# Mutating a minibinder against a Mucilaginibacter SMI1/KNR4 family protein

Target: MENLVGLLSKYGFEPRSQPLALAILAAIPFELPEDYLFYLKNYETFEDFIVSEYVSLWTADELLETNEGFGITENLPNVFGIGGNGGGEFIGIEFLSNGTHRIILSDLVSLEEEYFIEIGKSFSDMLIRLDNGREWFE

Starting binder: EEFEVELDRERNVLRIRNEDGFEQPVAFRLDGGVTVRKFYFYDDEDGDRAYYELEIEEDDDGDLVVTIYLVRDRRGRREDPELLQVVRLRR

A model of the two together, with the target as the first chain:
């Protein structure tokens, strides 16, 4: 958590002025990873470049609606979309059968596992990779 | 189908809003060329994936010209884009 807070501060993530409503969290049908959940509960929605890549994280109260609207809910039941790159791909949490997860980037035209690109082992790891100048499509 | 297009000048980001009020950001860079981006994805009546493409370019007067196309992808065959909208934005 200390590394995450440092990265969030470095890139100008805005702390929440009002607590996130518990009803919004209760409606999410996944057990969110602790680092993403910490971000979601304590910070406002983020949208900016992190070094080389644009990161647009979706607003907490619109997460379910957005996943449904892009067809992620219907087509990728083990994935929870959390944002986009401003160019036609989405950032998602993929929940794996062994009880772990990873962060993926995937094309919104073809919602299929074969197009997933791993961009982090966790939300924190994704931010560390970006902070080190790593690009999505290397 | 008509989109509301607003420019976020601080980030070079377009905010694209559909008739239902759903908004999506489109990030771009102007390096003297045309930027192509995709947004708003859904299945059409036949179950084929449809989406919108933006072409973003700067005209001779320095204004942004945003051209929006509807694109259908029928089982991996991309159909010719259908021109829907042209929006001119002052930078």

The target site combined acidic and aromatic strand residues (E47, D48, F49, Y54), a glycine loop (G86 to G88), a helical stretch around F70, and a hydrophobic loop carrying L108 and V109. None of these binders was made or assayed, so all structures and binding effects are predictions. Each variant was compared with the parent, the best design up to that point.

## 1. R11L and F22N

Binder loop residue R11 formed a salt bridge with target D48 and hydrogen-bonded to the E47 backbone, while F22, on strand 3, rested against target F70. Predicted binding was essentially unchanged. L11 lay against target E47 and D48, and N22 made no lasting contact. New contacts elsewhere may have compensated.

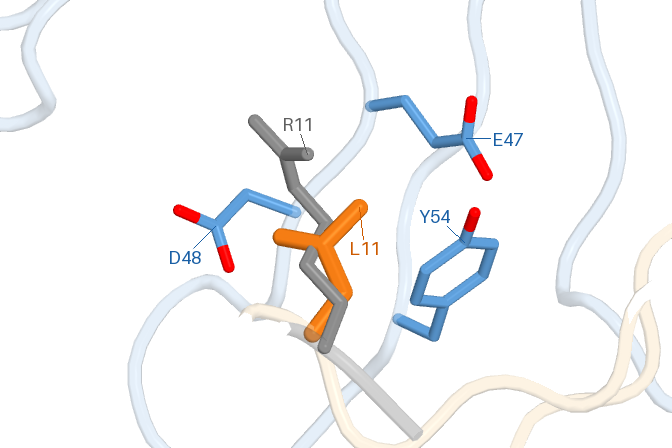
R11L beside target E47, D48 and Y54, with the old side chain gray, the new one orange and target residues blue. Dashes in these pictures mark polar contacts in a single prediction; the text counts only contacts that most of the models share.

## 2. R15E, P25R and R37E

On the binder's strands, R15 paired with target E47, P25 leaned on it, and R37 touched target G87. The result was a predicted loss. R25 still met E47, but E15 disengaged and E37 only grazed the glycine loop. Replacing a salt bridge with a like charge plausibly contributed.

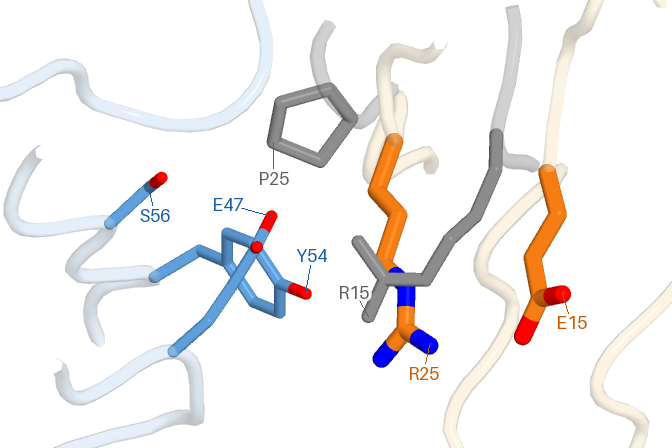
P25R and R15E with target E47, Y54 and S56.

## 3. R15F and F41K

R15 supplied the salt bridge to target E47, and binder loop residue F41 nestled against target G88, L108 and V109. A large predicted loss followed. The binder could not be placed reliably, perhaps because an ion pair and a hydrophobic contact were removed together.

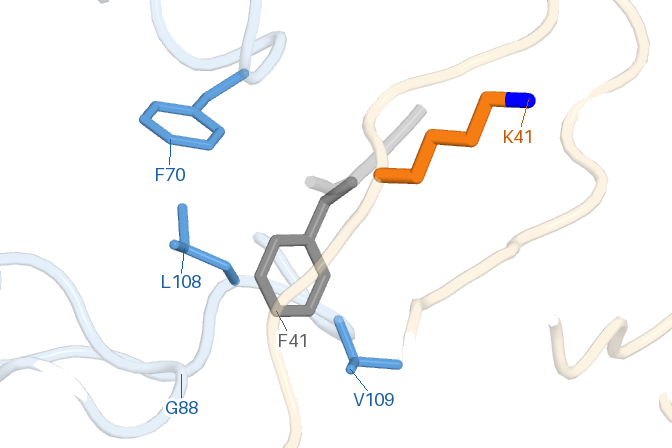
F41K laid onto the parent's pose, with target F70, G88, L108 and V109.

## 4. V13A, R15P and R37F

V13, on strand 2, touched target Y54, while R15 and R37 met target E47 and G87. This variant suffered a large predicted loss, leaving its position uncertain. Proline lacks both arginine's charge and a backbone NH, so it may have disturbed the strand too.

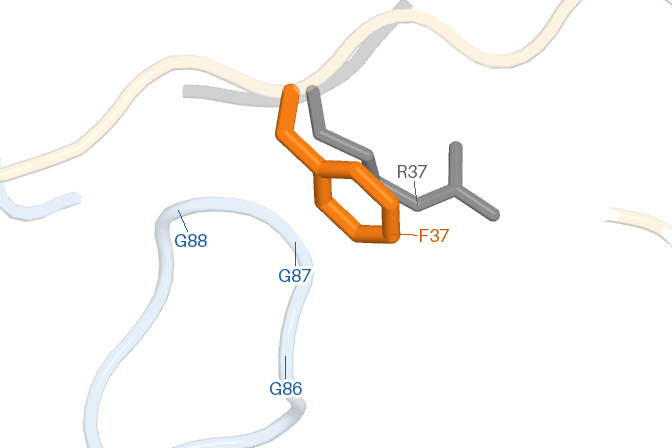
R37F laid onto the parent's pose, with target G86, G87 and G88.

## 5. R11E and R37Y

R11 engaged target E47 and D48, and R37, on strand 4, lay against target G87. The predicted loss was large, and no dependable binding mode emerged. Glutamate would face acidic neighbors, which might repel it where the uncharged L11 had not, though Y37 could share responsibility.

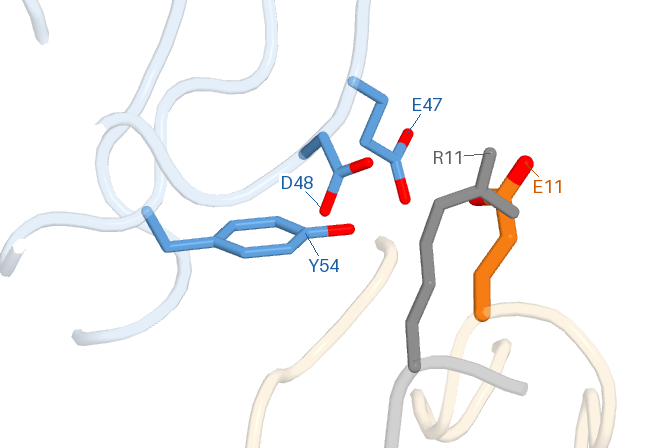
R11E laid onto the parent's pose, with target E47, D48 and Y54.

## 6. R15M and R49F

R15 paired with target E47. Binder loop residue R49 hydrogen-bonded to the backbone of target F70, L108 and V109 and touched L111. The pair produced a large predicted loss, with no trustworthy placement. Neither new side chain could reproduce those polar interactions, a possible explanation.

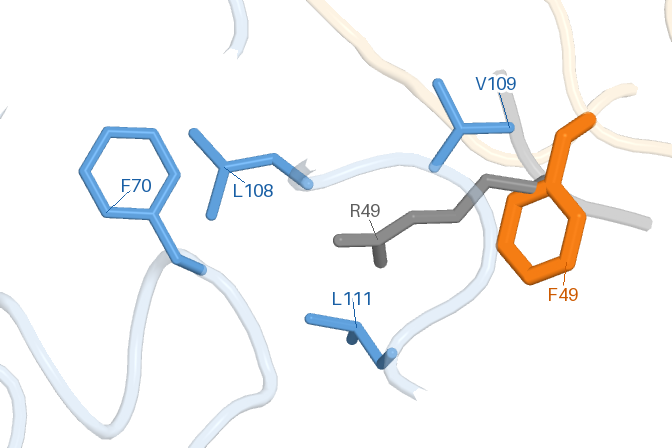
R49F with target F70, L108, V109 and L111.

## 7. P25S, A27I and R49F

P25 touched target E47, A27 met target Y54 and shared a backbone hydrogen bond with G86, and R49 bonded to the backbone around target L108. The outcome was a predicted loss. S25 hydrogen-bonded to E47, I27 kept alanine's contacts, and F49 of the binder retained only target L111. The binder shifted, bringing its E23 near target E47, where repulsion may have added to the cost.

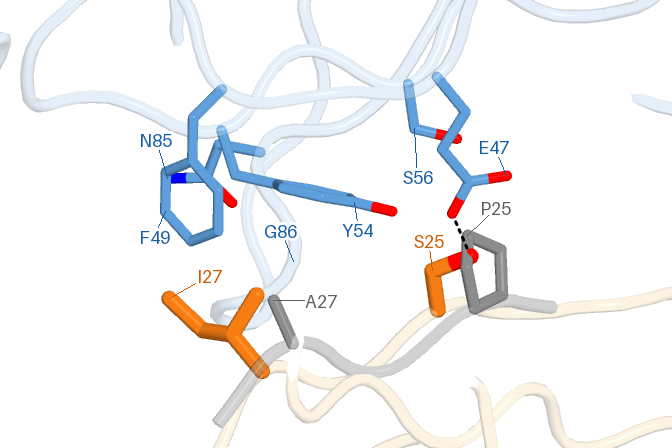
A27I and P25S with target E47, F49, Y54, S56, N85 and G86.

## 8. R11K and R49W

Both arginines donated hydrogen bonds to target backbone, R11 at E47 and R49 at F70, L108 and V109. Predicted binding held level. K11 kept the E47 bond without the D48 salt bridge. W49 lay against target G69 and F70 and bonded to the G69 backbone. Unlike phenylalanine, tryptophan has a donor, which may explain why it was tolerated.

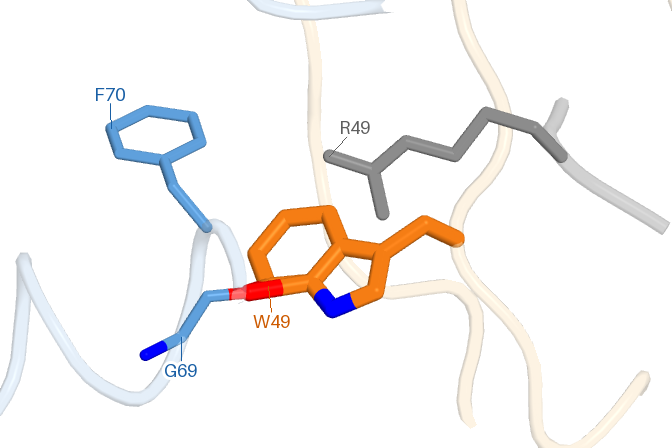
R49W with target G69 and F70, the old binder laid onto the new pose.

## 9. R37L and Y51F

R37 touched target G87, and Y51, on strand 5, touched target V109. There was no appreciable predicted change, so the starting design remained the parent. L37 lost touch with the target, while F51 kept V109. Apparently neither arginine's contact nor tyrosine's hydroxyl was essential.

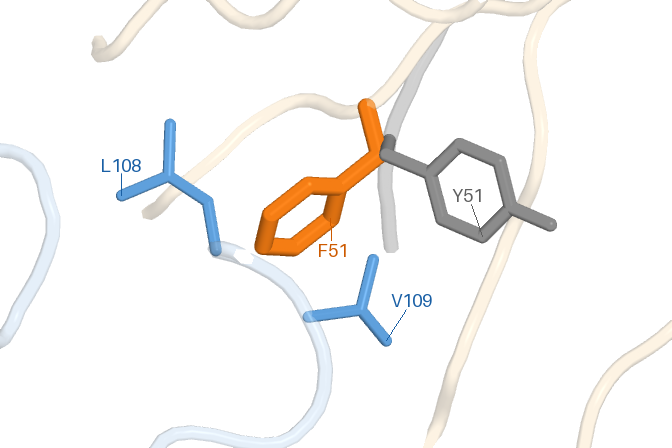
Y51F with target L108 and V109.

## 10. Y40R, Y42R and D44F

In this binder loop, Y40 only brushed target F70, and Y42 and D44 had no consistent partners. The mutations brought a large predicted gain, and the variant became the parent.

R40 hydrogen-bonded to the backbone of target F70 and L108, partly taking over from R49. R42 formed a salt bridge with target E62, hydrogen-bonded to T66 and lay along F70, while F44 skimmed target G69. Arginine probably suited this surface because its long stem can cover nonpolar groups while its tip reaches carbonyls and carboxylates. No mutation was tested alone.

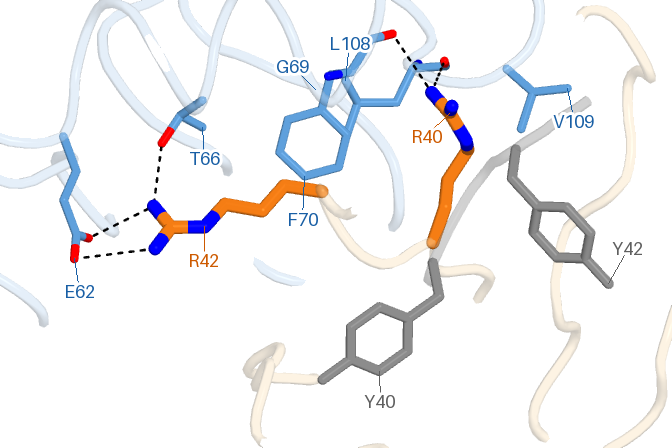
Y42R and Y40R with target E62, T66, G69, F70, L108 and V109, the old binder laid onto the new pose.

## 11. F3L and K38G

Binder loop residue F3 had no regular target contact. K38, on strand 4, made a salt bridge with target D107 and a backbone hydrogen bond with G88. This was a predicted gain, and both mutations were carried forward.

L3 stayed off the target and G38 hardly touched it, so their own contacts did not explain the gain. Elsewhere, binder V36 met target G87, Q24 met F70, and D43 formed a backbone bond with G69, although R11 lost D48. Glycine may have let the neighboring loop settle.

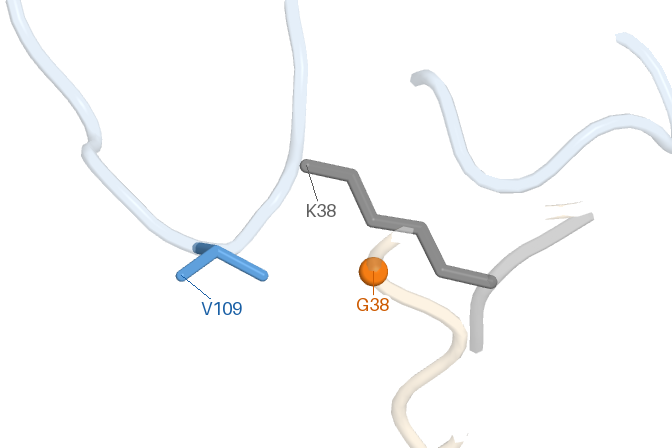
K38G with target V109, the old binder laid onto the new pose.

## 12. G38K, R42M and D46N

G38 made only glancing contact, R42 now bridged target E62 and E65 and bonded to T66, and binder loop residue D46 sat near the like-charged target E74. Together the changes gave a large predicted loss. N46 hydrogen-bonded to E74, and K38 merely grazed the glycine loop. M42 still covered target T66, G69 and F70 but made no polar bonds, suggesting that coverage alone was insufficient, although restoring lysine may also have hurt.

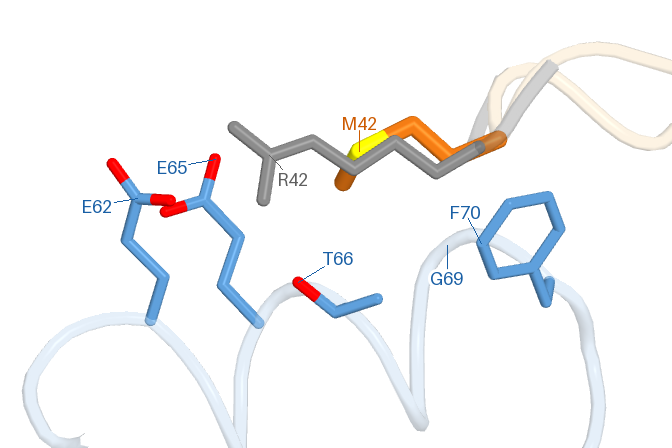
R42M with target E62, E65, T66, G69 and F70.

## 13. R40T, R42S and F44L

R40 bonded to the backbone of target F70 and L108, and R42 held the target's glutamates. F44 now lay over target G69 to G71, with a backbone bond to G69. A large predicted loss resulted. T40 scarcely reached F70, S42 and L44 disengaged, and the binder shifted. The smaller side chains probably could not span the gap.

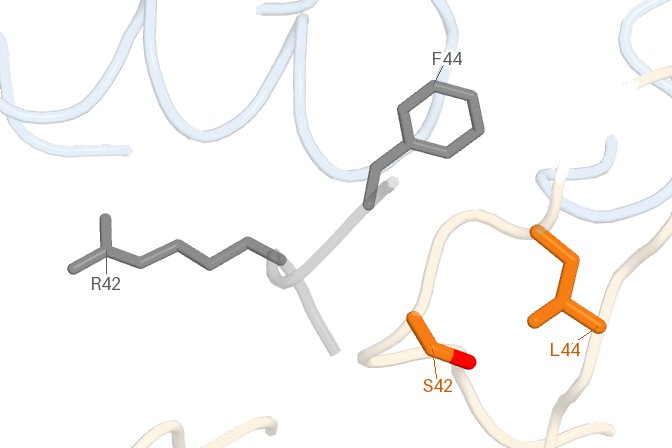
R42S and F44L, the old binder laid onto the new pose, with no target residue near enough to draw.

## 14. R42Y and F44H

R42 engaged target E62, E65 and T66, while F44 covered target G69 to G71. The variant showed a large predicted loss. Y42 touched only target F70, H44 skimmed E74, and binder D43 lost its bond to G69. Tyrosine offered no charge and histidine a smaller, more polar ring, which likely loosened the loop's hold.

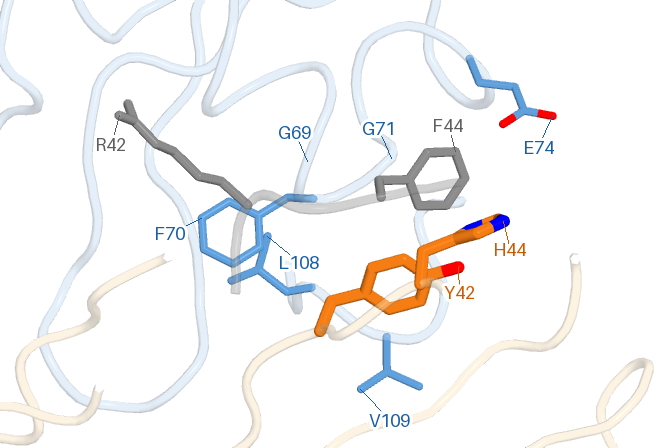
R42Y and F44H with target G69, F70, G71, E74, L108 and V109, the old binder laid onto the new pose.

## 15. R11H and P25A

R11 hydrogen-bonded to the target E47 backbone, and P25 sat against target E47 and Y54. The predicted loss was large, with the binding mode unresolved. Since leucine and lysine had been tolerated at 11 in an earlier parent, losing proline's fit or rigidity was a plausible cause, though histidine could not be excluded.

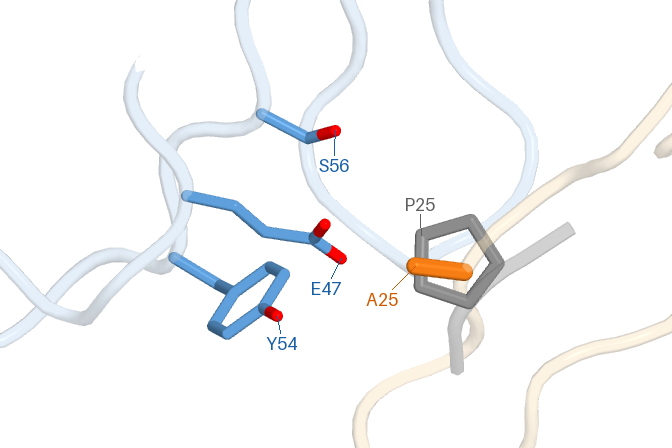
P25A with target E47, Y54 and S56.

## 16. V26N and D43L

V26, on strand 3, lightly touched target G86, and D43 shared a backbone bond with target G69. These mutations led to a large predicted loss and an unreliable placement. The contacts offered little explanation, since leucine could make the same backbone bond. The binder's local shape may have changed.

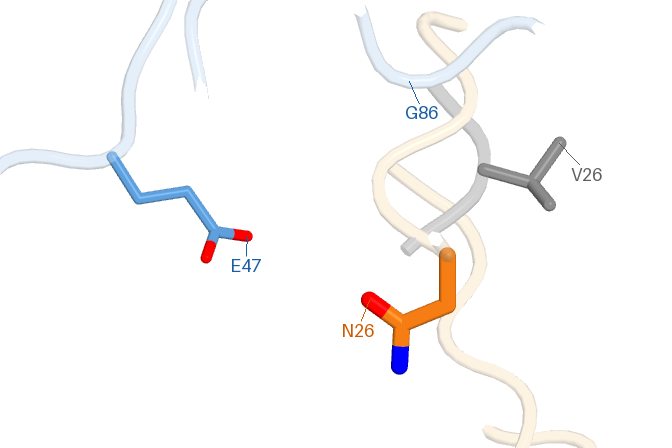
V26N laid onto the parent's pose, with target E47 and G86.

## 17. F41Y and F44W

F41 now only brushed target G69 and F70, whereas F44 lay closely over G69 to G71. The outcome was a large predicted loss. Y41 remained marginal, W44 came away from the target, and binder R40 lost its bond to target L108. The larger rings may have prevented the loop from seating.

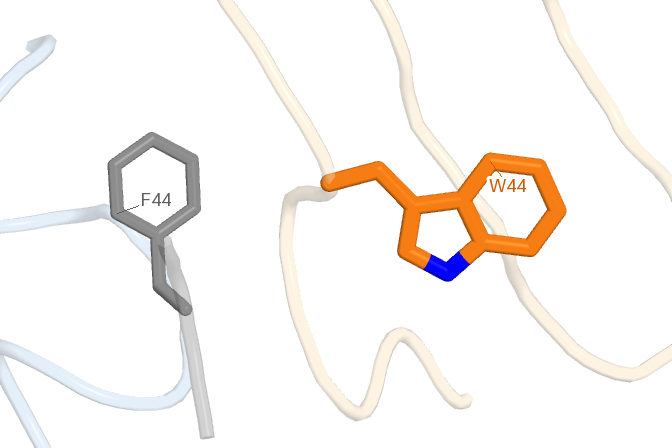
F44W, the old binder laid onto the new pose, with no target residue near enough to draw.

## The best design and what the target favors

Variant 11 was the best overall, combining F3L, K38G, Y40R, Y42R and D44F for a large predicted gain over the start, with a confidently modelled interface.

Final binder: EELEVELDRERNVLRIRNEDGFEQPVAFRLDGGVTVRGFRFRDFEDGDRAYYELEIEEDDDGDLVVTIYLVRDRRGRREDPELLQVVRLRR

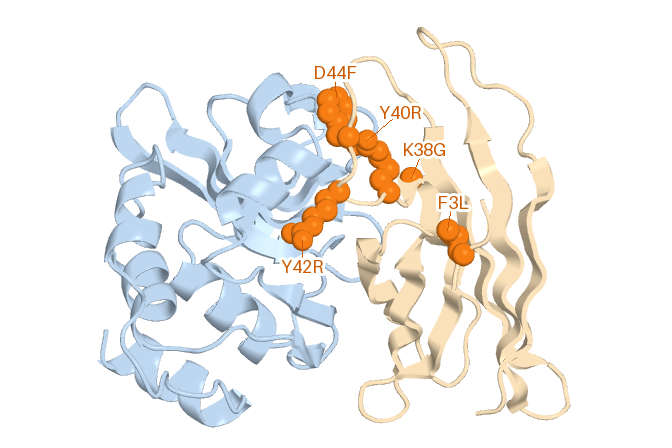
The final complex, with the target pale blue, the binder pale orange and side chains differing from the start as orange spheres.

The predictions favored a binder loop fitted to the target helix around F70. It carried long, positive donors at 40, for the F70 and L108 backbone, and at 42, for E62, E65 and T66. Phenylalanine at 44 covered target G69 to G71, and glycine at 38 accompanied the best fit.

On the binder's strands, the predictions favored R15 opposite target E47, compact nonpolar V13, P25 and A27 against target Y54, and an aromatic ring at 51 against target V109. The backbone of A27 bonded to target G86, and those of D43 and F44 to target G69.

Although the mutations always came in groups, the predictions argued against acidic residues facing target E47 and D48, against replacing R15, P25 or R42, against shortening R40, and against swapping F44 for leucine, histidine or tryptophan.